Side-chain recognition in a nanobody complex with nucleoid-associated protein F4038_02990

Target, nucleoid-associated protein F4038_02990 from the Terrabacteria group: MFRPARSNKTRGQGVAGAGGFSPDMLRRAQELQTQLAEAQDELKEATVEASVGGGVVSVRLGGDHKLREVTIDPDVVDPDDTEMLQDLILAAVNEAQDRLEEMQQERMSGLTDGLSLPGLQ

Starting nanobody (VHH): EVQVVESGGGLVQPGGSLRLSCAASGFSANASVLAFGWYRQAPGNQHERVAIIFIDGTTIYPDSVKGRFTISRDNAKNTGYLQMNSLKSEDTAVYYCAAYIRGDSLSKYWGQGTQVTVSS

Structure prediction before any mutation:
Amino acid sequence: MFRPARSNKTRGQGVAGAGGFSPDMLRRAQELQTQLAEAQDELKEATVEASVGGGVVSVRLGGDHKLREVTIDPDVVDPDDTEMLQDLILAAVNEAQDRLEEMQQERMSGLTDGLSLPGLQ
Amino acid sequence: EVQVVESGGGLVQPGGSLRLSCAASGFSANASVLAFGWYRQAPGNQHERVAIIFIDGTTIYPDSVKGRFTISRDNAKNTGYLQMNSLKSEDTAVYYCAAYIRGDSLSKYWGQGTQVTVSS
């Protein structure tokens, strides 16, 4: 069930400068653009870590979806049984991707909550 | 001496369920079971890994059993479990447990196998 939005236009809101560039609107747009660019750069540089098998394999994954580090305990390296190492690597990388997605969603949610939306919120 | 003993196999109709157990014993108190793995082999085929669980609770399944099989472990009993639901005739095989036991080094120990038969 939806209702028509209640319209209240008697307060003269939002029409000042609607057809042109005001110095305040341009400055605020430039500030937002800078904030978004900084947030995007921050997300690319952030990393997450995942460890599996009680710590025998660990990876660190960047916001650009590239692995930055892989650590493998020599105890799980066996040339005659590679399946365990394969599983450990698979699990570590998949967990790191999940953690990266969670971190990025939290940071984007915090960013949108922090924007001042009587101007943008 | 290290022993790995499977149990819980049997005959079941398609769509049925079975729970397999894998008890590891006979290793020193300073060692631990890093992982339990379940494997199966049907006549004329190579063996297939169907589940593995690590000491931290991480699990991995191939697509053939994902959503139907669940592996778990009880570290106090050094026992791993495989819950098999929605069984199909193609799940008929001898199921083997492997215990990966870490002491000074990592060693893999196999059980003797338990038969699972899915037939009407």

The site on the target combined a glycine turn (Gly53, Gly54) flanked by valines, an acidic loop running through Asp75, Asp78 and Asp81, and a helix on which Met84, Leu88 and Ala91 lay beside Glu83 and Asp87. Residues are numbered sequentially along each chain, without an antibody numbering scheme. All structures and outcomes came from computational prediction, and none was measured. Each trial was compared with the best design up to that point, called the parent sequence.

Trial 1. The substitution p.Leu34Arg in CDR1 was predicted to destabilize the complex. The leucine had grazed target Gly53, Val76 and Met84, whereas the arginine variant could not be placed with confidence. A long, charged side chain probably suited this nonpolar patch poorly, despite the acidic residues nearby.

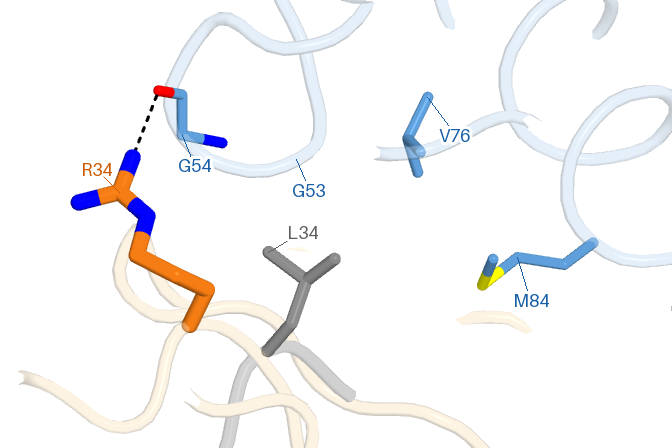
The p.Leu34Arg substitution beside target Gly53, Gly54, Val76 and Met84, with the old side chain gray, the new one orange and target residues blue. Dashes in these pictures mark polar contacts in a single prediction; the description keeps to bonds found in a majority of the models.

Trial 2. In CDR2, p.Ile52Phe left predicted stability about the same. A marginal contact with target Asp87 gave way to packing against target Met84. Aromatic rings often pair well with methionine, but this contact brought no evident advantage, and isoleucine was retained.

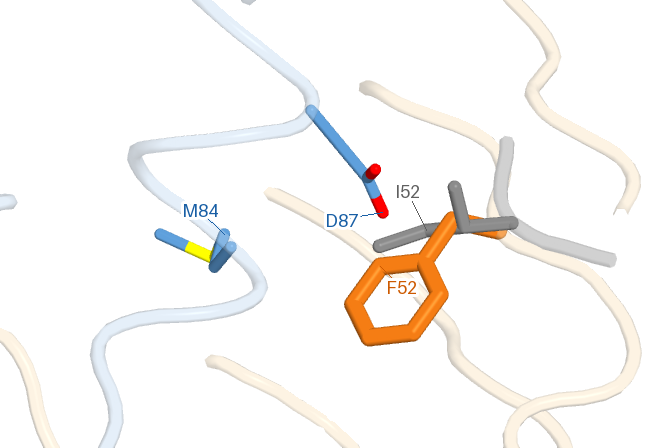
The p.Ile52Phe substitution with target Met84 and Asp87.

Trial 3. Also in CDR2, p.Ile60Phe gave a predicted gain. Isoleucine had rested against target Asp87, and phenylalanine kept that contact while reaching Ala91, one helical turn farther along. The broader side chain presumably covered more of the helix face. It became part of the parent sequence.

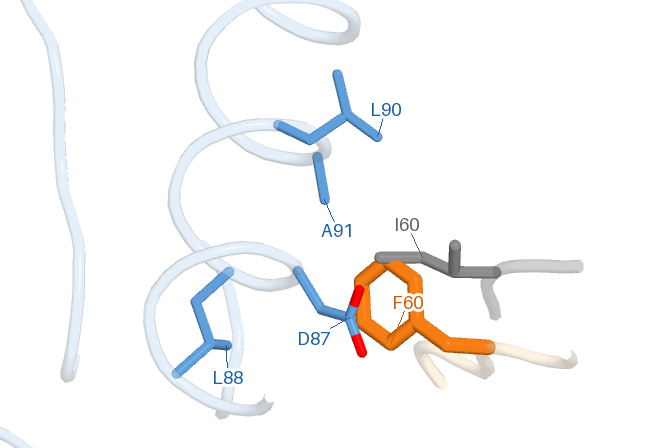
The p.Ile60Phe substitution with target Asp87, Leu88, Leu90 and Ala91.

Trial 4. The CDR1 substitution p.Ser32Thr was predicted to be neutral. Neither residue made a persistent contact with the target, so the extra methyl group apparently had nothing to engage. The parent sequence kept its serine.

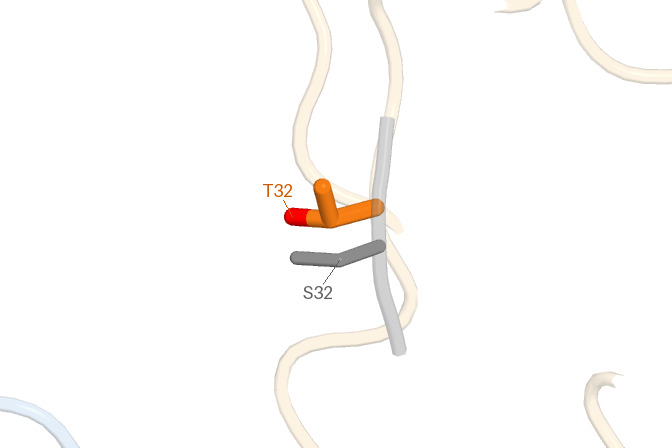
The p.Ser32Thr substitution, with no target residue near enough to be drawn.

Trial 5. A large predicted loss followed p.Asp56Leu in CDR2. The aspartate had lain against target Val52, Gly53 and Gly54, forming hydrogen bonds to the backbone of both glycines. With leucine, no reliable binding geometry emerged. Glycine leaves its backbone accessible to polar partners, and a hydrocarbon side chain cannot supply these bonds, which likely explains the loss.

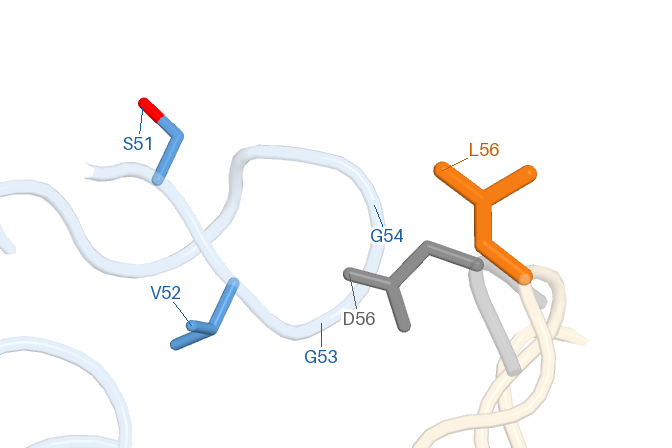
The p.Asp56Leu substitution with target Ser51, Val52, Gly53 and Gly54.

Trial 6. In CDR3, p.Ser107Pro was predicted to stabilize the complex and was carried forward. Neither residue consistently touched the target, but contacts changed elsewhere. Target Asp81 gained packing and a hydrogen bond from binder Tyr39 and a salt bridge from binder Arg49, while losing its hydrogen bond to binder Tyr100. Arg49 also gave up its contacts with target Glu83. Proline restricts the backbone, so it may have acted indirectly by shaping CDR3.

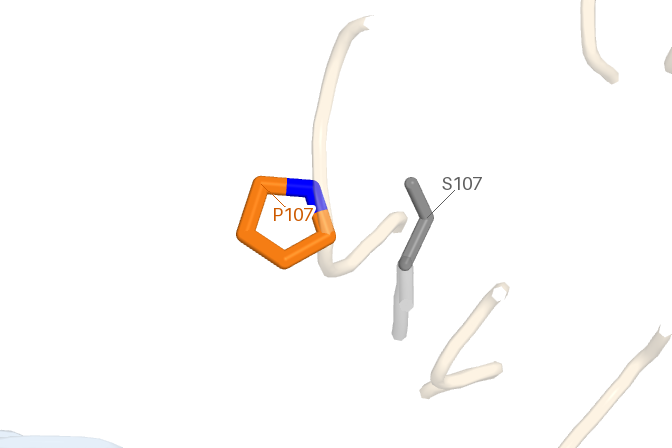
The p.Ser107Pro substitution, with no target residue within drawing range.

Trial 7. The paired CDR3 substitutions p.Tyr100Ile and p.Ser105Gly produced a predicted gain, and both entered the parent sequence. Isoleucine preserved the tyrosine's packing against target Met84 but dropped its hydrogen bond and packing with target Asp78. Glycine brushed target Asp75, where serine had made no lasting contact. Elsewhere, binder Arg102 gained a hydrogen bond to the backbone of target Gly54, binder Arg49 moved a salt bridge from target Asp81 back to Glu83, and binder Tyr39 ceased to pack against Asp81. The loop may have settled more comfortably, although neither substitution could be credited separately.

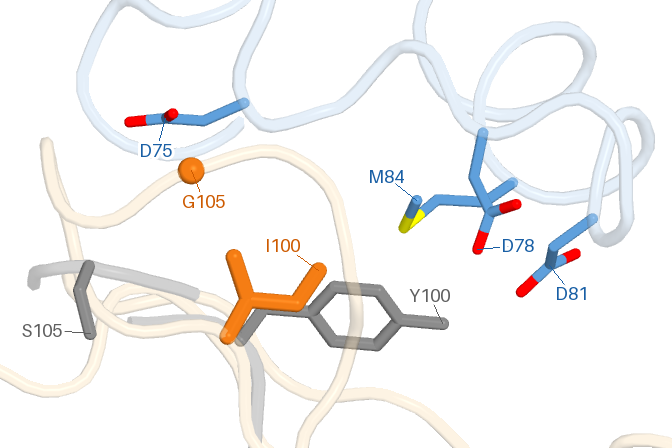
The p.Tyr100Ile and p.Ser105Gly substitutions with target Asp75, Asp78, Asp81 and Met84.

Trial 8. Together, p.Phe54Tyr in CDR2 and p.Arg102Ser in CDR3 were expected to hurt severely. Phenylalanine had nestled among target Gly53, Val56, Met84 and Leu88. Tyrosine kept the last two and added packing and a hydrogen bond with target Asp87, while serine lost the arginine's bond to target Gly54. The nanobody shifted, and links from its framework to target Asp81 and Glu83 disappeared. Either a hydroxyl in a nonpolar patch or the missing arginine, or both, could have been responsible.

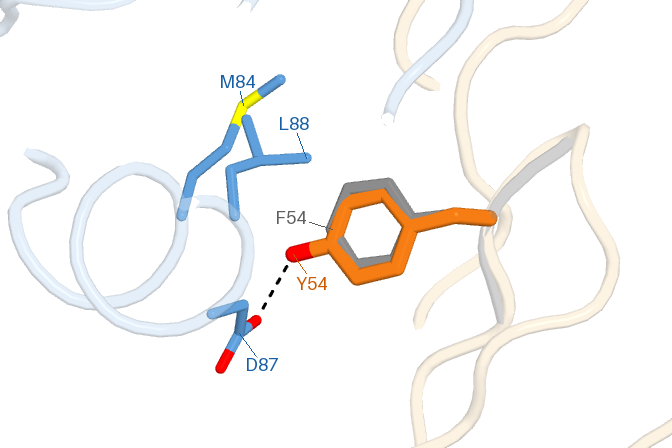
The p.Phe54Tyr substitution with target Met84, Asp87 and Leu88, the old binder superimposed on the new pose.

Trial 9. Made alone, p.Arg102Thr was predicted to destabilize the complex greatly. Threonine found no regular partner, and the hydrogen bond to the target's Gly54 backbone vanished. The backbone bond from binder Gly103 to target Asp75 and the packing of binder Lys108 against target Asp81 went too, although binder Leu106 now met Asp75. Arginine's reach may therefore have helped to position the rest of CDR3.

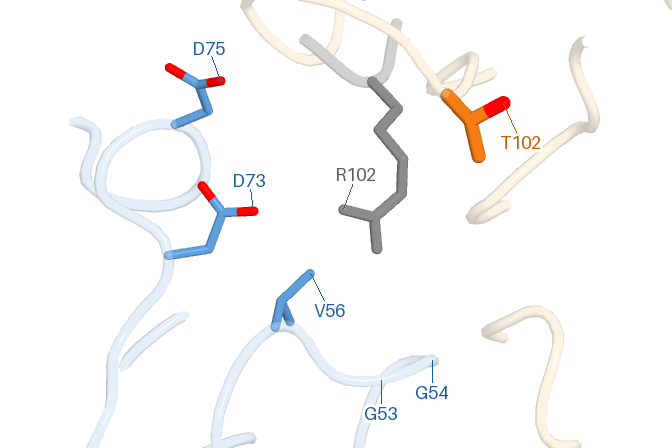
The p.Arg102Thr substitution with target Gly53, Gly54, Val56, Asp73 and Asp75.

Trial 10. The CDR2 substitution p.Phe60Gly caused a large predicted loss. In the parent sequence the ring now spanned target Asp87, Leu88 and Ala91, whereas glycine only skimmed Asp87. Polar links to target Asp75, Asp81 and Glu83 were also lost, and new packing elsewhere did not compensate. Removing the side chain probably left the helix face uncovered.

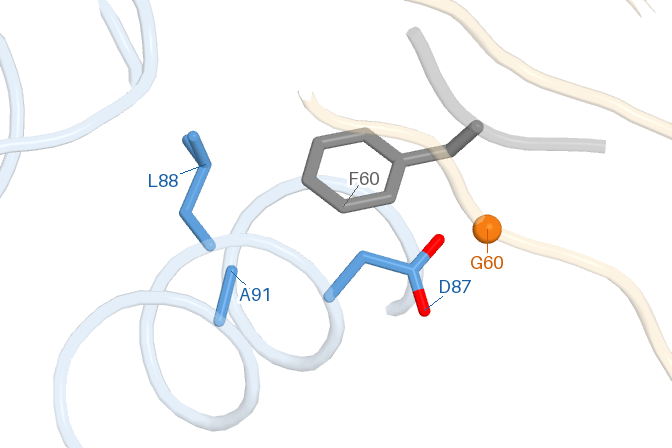
The p.Phe60Gly substitution with target Asp87, Leu88 and Ala91.

Trial 11. In CDR3, p.Arg102Tyr was expected to hurt substantially. Tyrosine held no consistent contact in place of the bond to target Gly54, and the nanobody changed position. As with threonine, binder Gly103 lost its hydrogen bond and binder Lys108 its packing. Bulk alone seemed unable to replace arginine's flexible, positively charged hydrogen-bond donor.

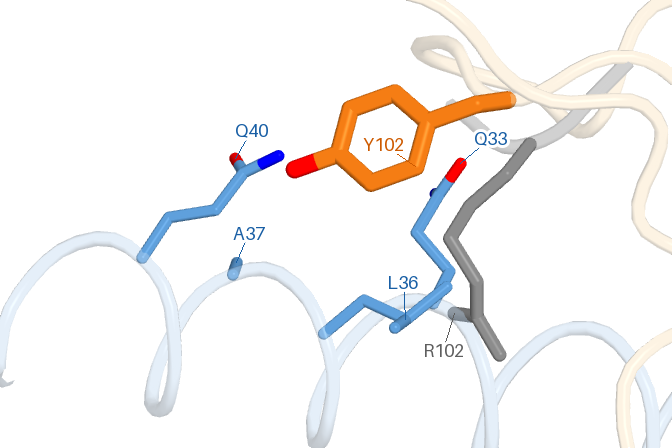
The p.Arg102Tyr substitution with target Gln33, Leu36, Ala37 and Gln40, the old binder superimposed on the new pose.

Trial 12. A predicted loss accompanied p.Ile55Arg in CDR2. Isoleucine had lightly touched target Gly53 and Gly54, and arginine formed no stable contact. Binder Arg49, Arg102 and Gly103 lost their polar links to target Glu83, Gly54 and Asp75, respectively. This suggested that a peripheral residue could influence how the wider interface was seated.

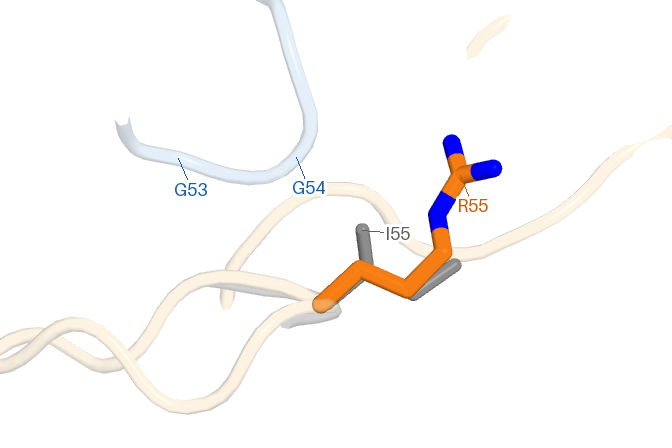
The p.Ile55Arg substitution with target Gly53 and Gly54.

Trial 13. The CDR3 substitution p.Gly105Phe was predicted to destabilize the complex. Glycine's faint contact with target Asp75 disappeared, and the ring found no lasting partner. Binder Arg49 parted from target Glu83, and binder Lys108 stopped packing against target Asp81. A bulky residue may have disfavored a loop shape available to smaller ones.

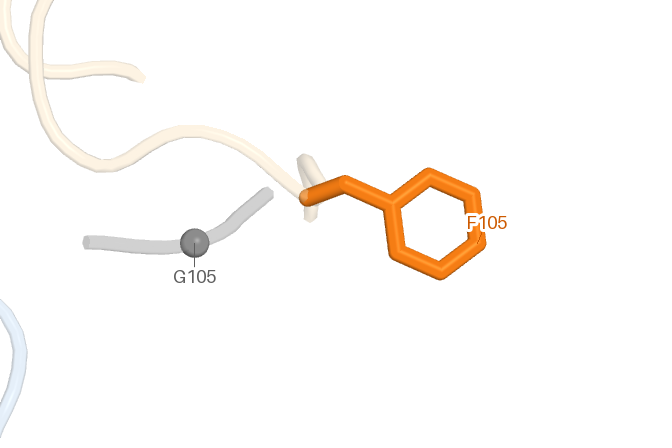
The p.Gly105Phe substitution, with the old binder superimposed on the new pose and no target residue near enough to be drawn.

Trial 14. With p.Phe60Val in CDR2, the predicted loss was large. Valine still lay against target Asp87 but reached neither Leu88 nor Ala91. No other contacts changed, which pointed to coverage of the helix, beyond hydrophobicity alone, as the ring's contribution.

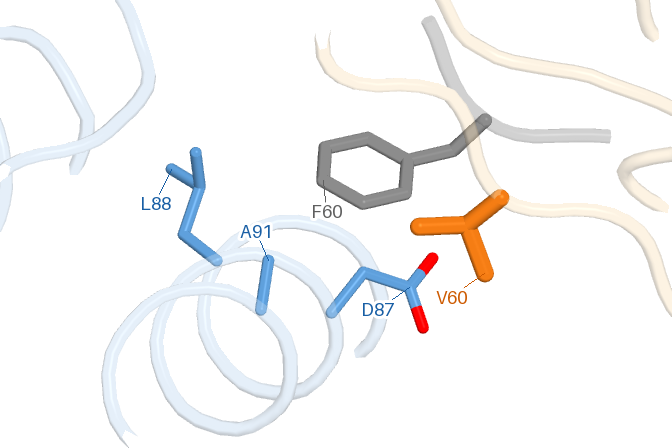
The p.Phe60Val substitution with target Asp87, Leu88 and Ala91.

Trial 15. In CDR2, p.Asp56Thr was predicted to destabilize the complex severely. Aspartate had hydrogen-bonded to the backbone of target Gly53 and Gly54, whereas the threonine variant had no dependable placement. Taken with the leucine result, this implied that polarity was insufficient and that the turn favored the geometry or charge of the carboxylate.

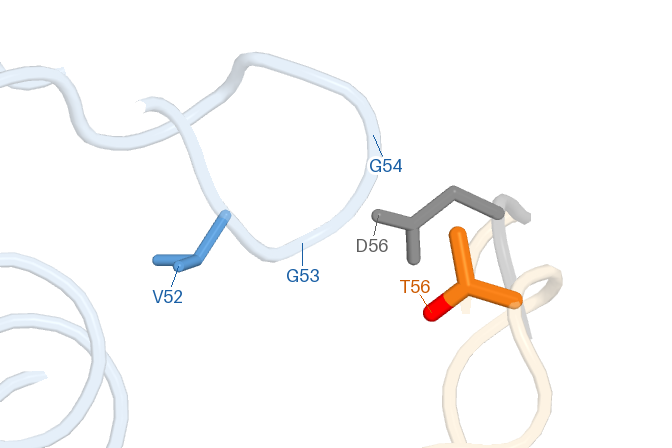
The p.Asp56Thr substitution with target Val52, Gly53 and Gly54.

Trial 16. The CDR2 substitution p.Phe60Thr brought a large predicted loss. Like the similarly shaped valine, threonine retained contact with target Asp87 and forfeited Leu88 and Ala91. Both fared poorly despite their different polarity, so short reach was the likelier cause.

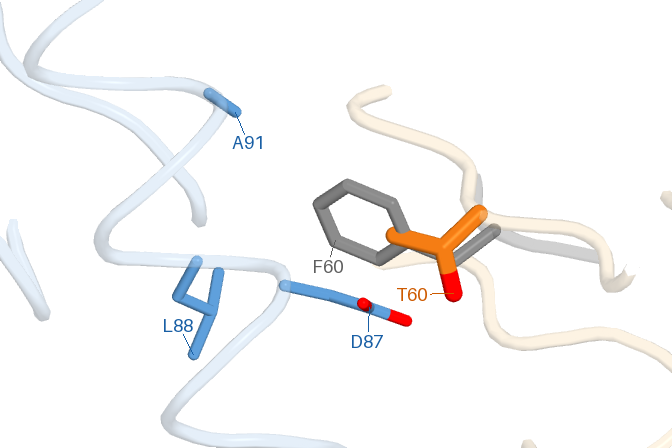
The p.Phe60Thr substitution with target Asp87, Leu88 and Ala91.

The best design was the parent sequence established in trial 7, carrying p.Ile60Phe, p.Tyr100Ile, p.Ser105Gly and p.Ser107Pro. It showed a large predicted gain over the starting nanobody, and its interface was modelled with moderate confidence.

Final nanobody: EVQVVESGGGLVQPGGSLRLSCAASGFSANASVLAFGWYRQAPGNQHERVAIIFIDGTTFYPDSVKGRFTISRDNAKNTGYLQMNSLKSEDTAVYYCAAIIRGDGLPKYWGQGTQVTVSS

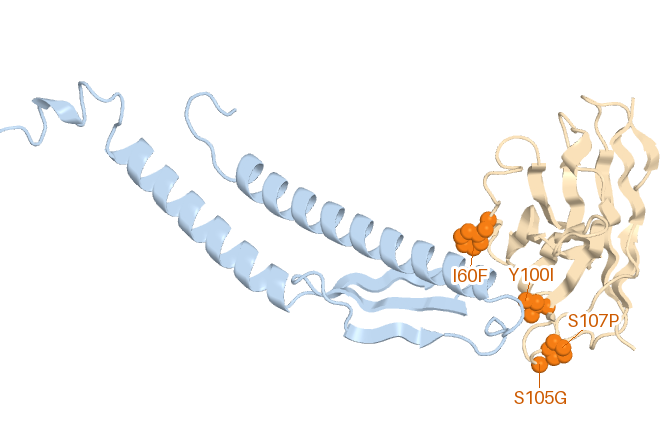
The whole final complex, with the target pale blue, the binder pale orange and the side chains that differ from the start as orange spheres.

The predictions favored a binder that covered the target's nonpolar patch and offered hydrogen bonds to its glycine turn. The clearest preferences were phenylalanine at binder position 60, spanning target Asp87, Leu88 and Ala91; aspartate at 56, bonded to the backbone of target Gly53 and Gly54; and arginine at 102, reaching the same turn. Binder Leu34, Ile52, Phe54 and Ile100 supplied nonpolar packing around target Val56, Met84 and Leu88, although positions 54 and 100 were never varied alone. Binder Tyr39, Arg49 and Lys108 met the target's acidic side chains, but their importance went untested. In CDR3, proline was favored at 107 and glycine over phenylalanine at 105.

The predictions disfavored small residues at binder position 60, leucine or threonine at 56, and threonine or tyrosine at 102. Arginine at 34 or 55 was also expected to hurt, suggesting that even on this acidic target a positive charge needed a well-placed partner to be useful.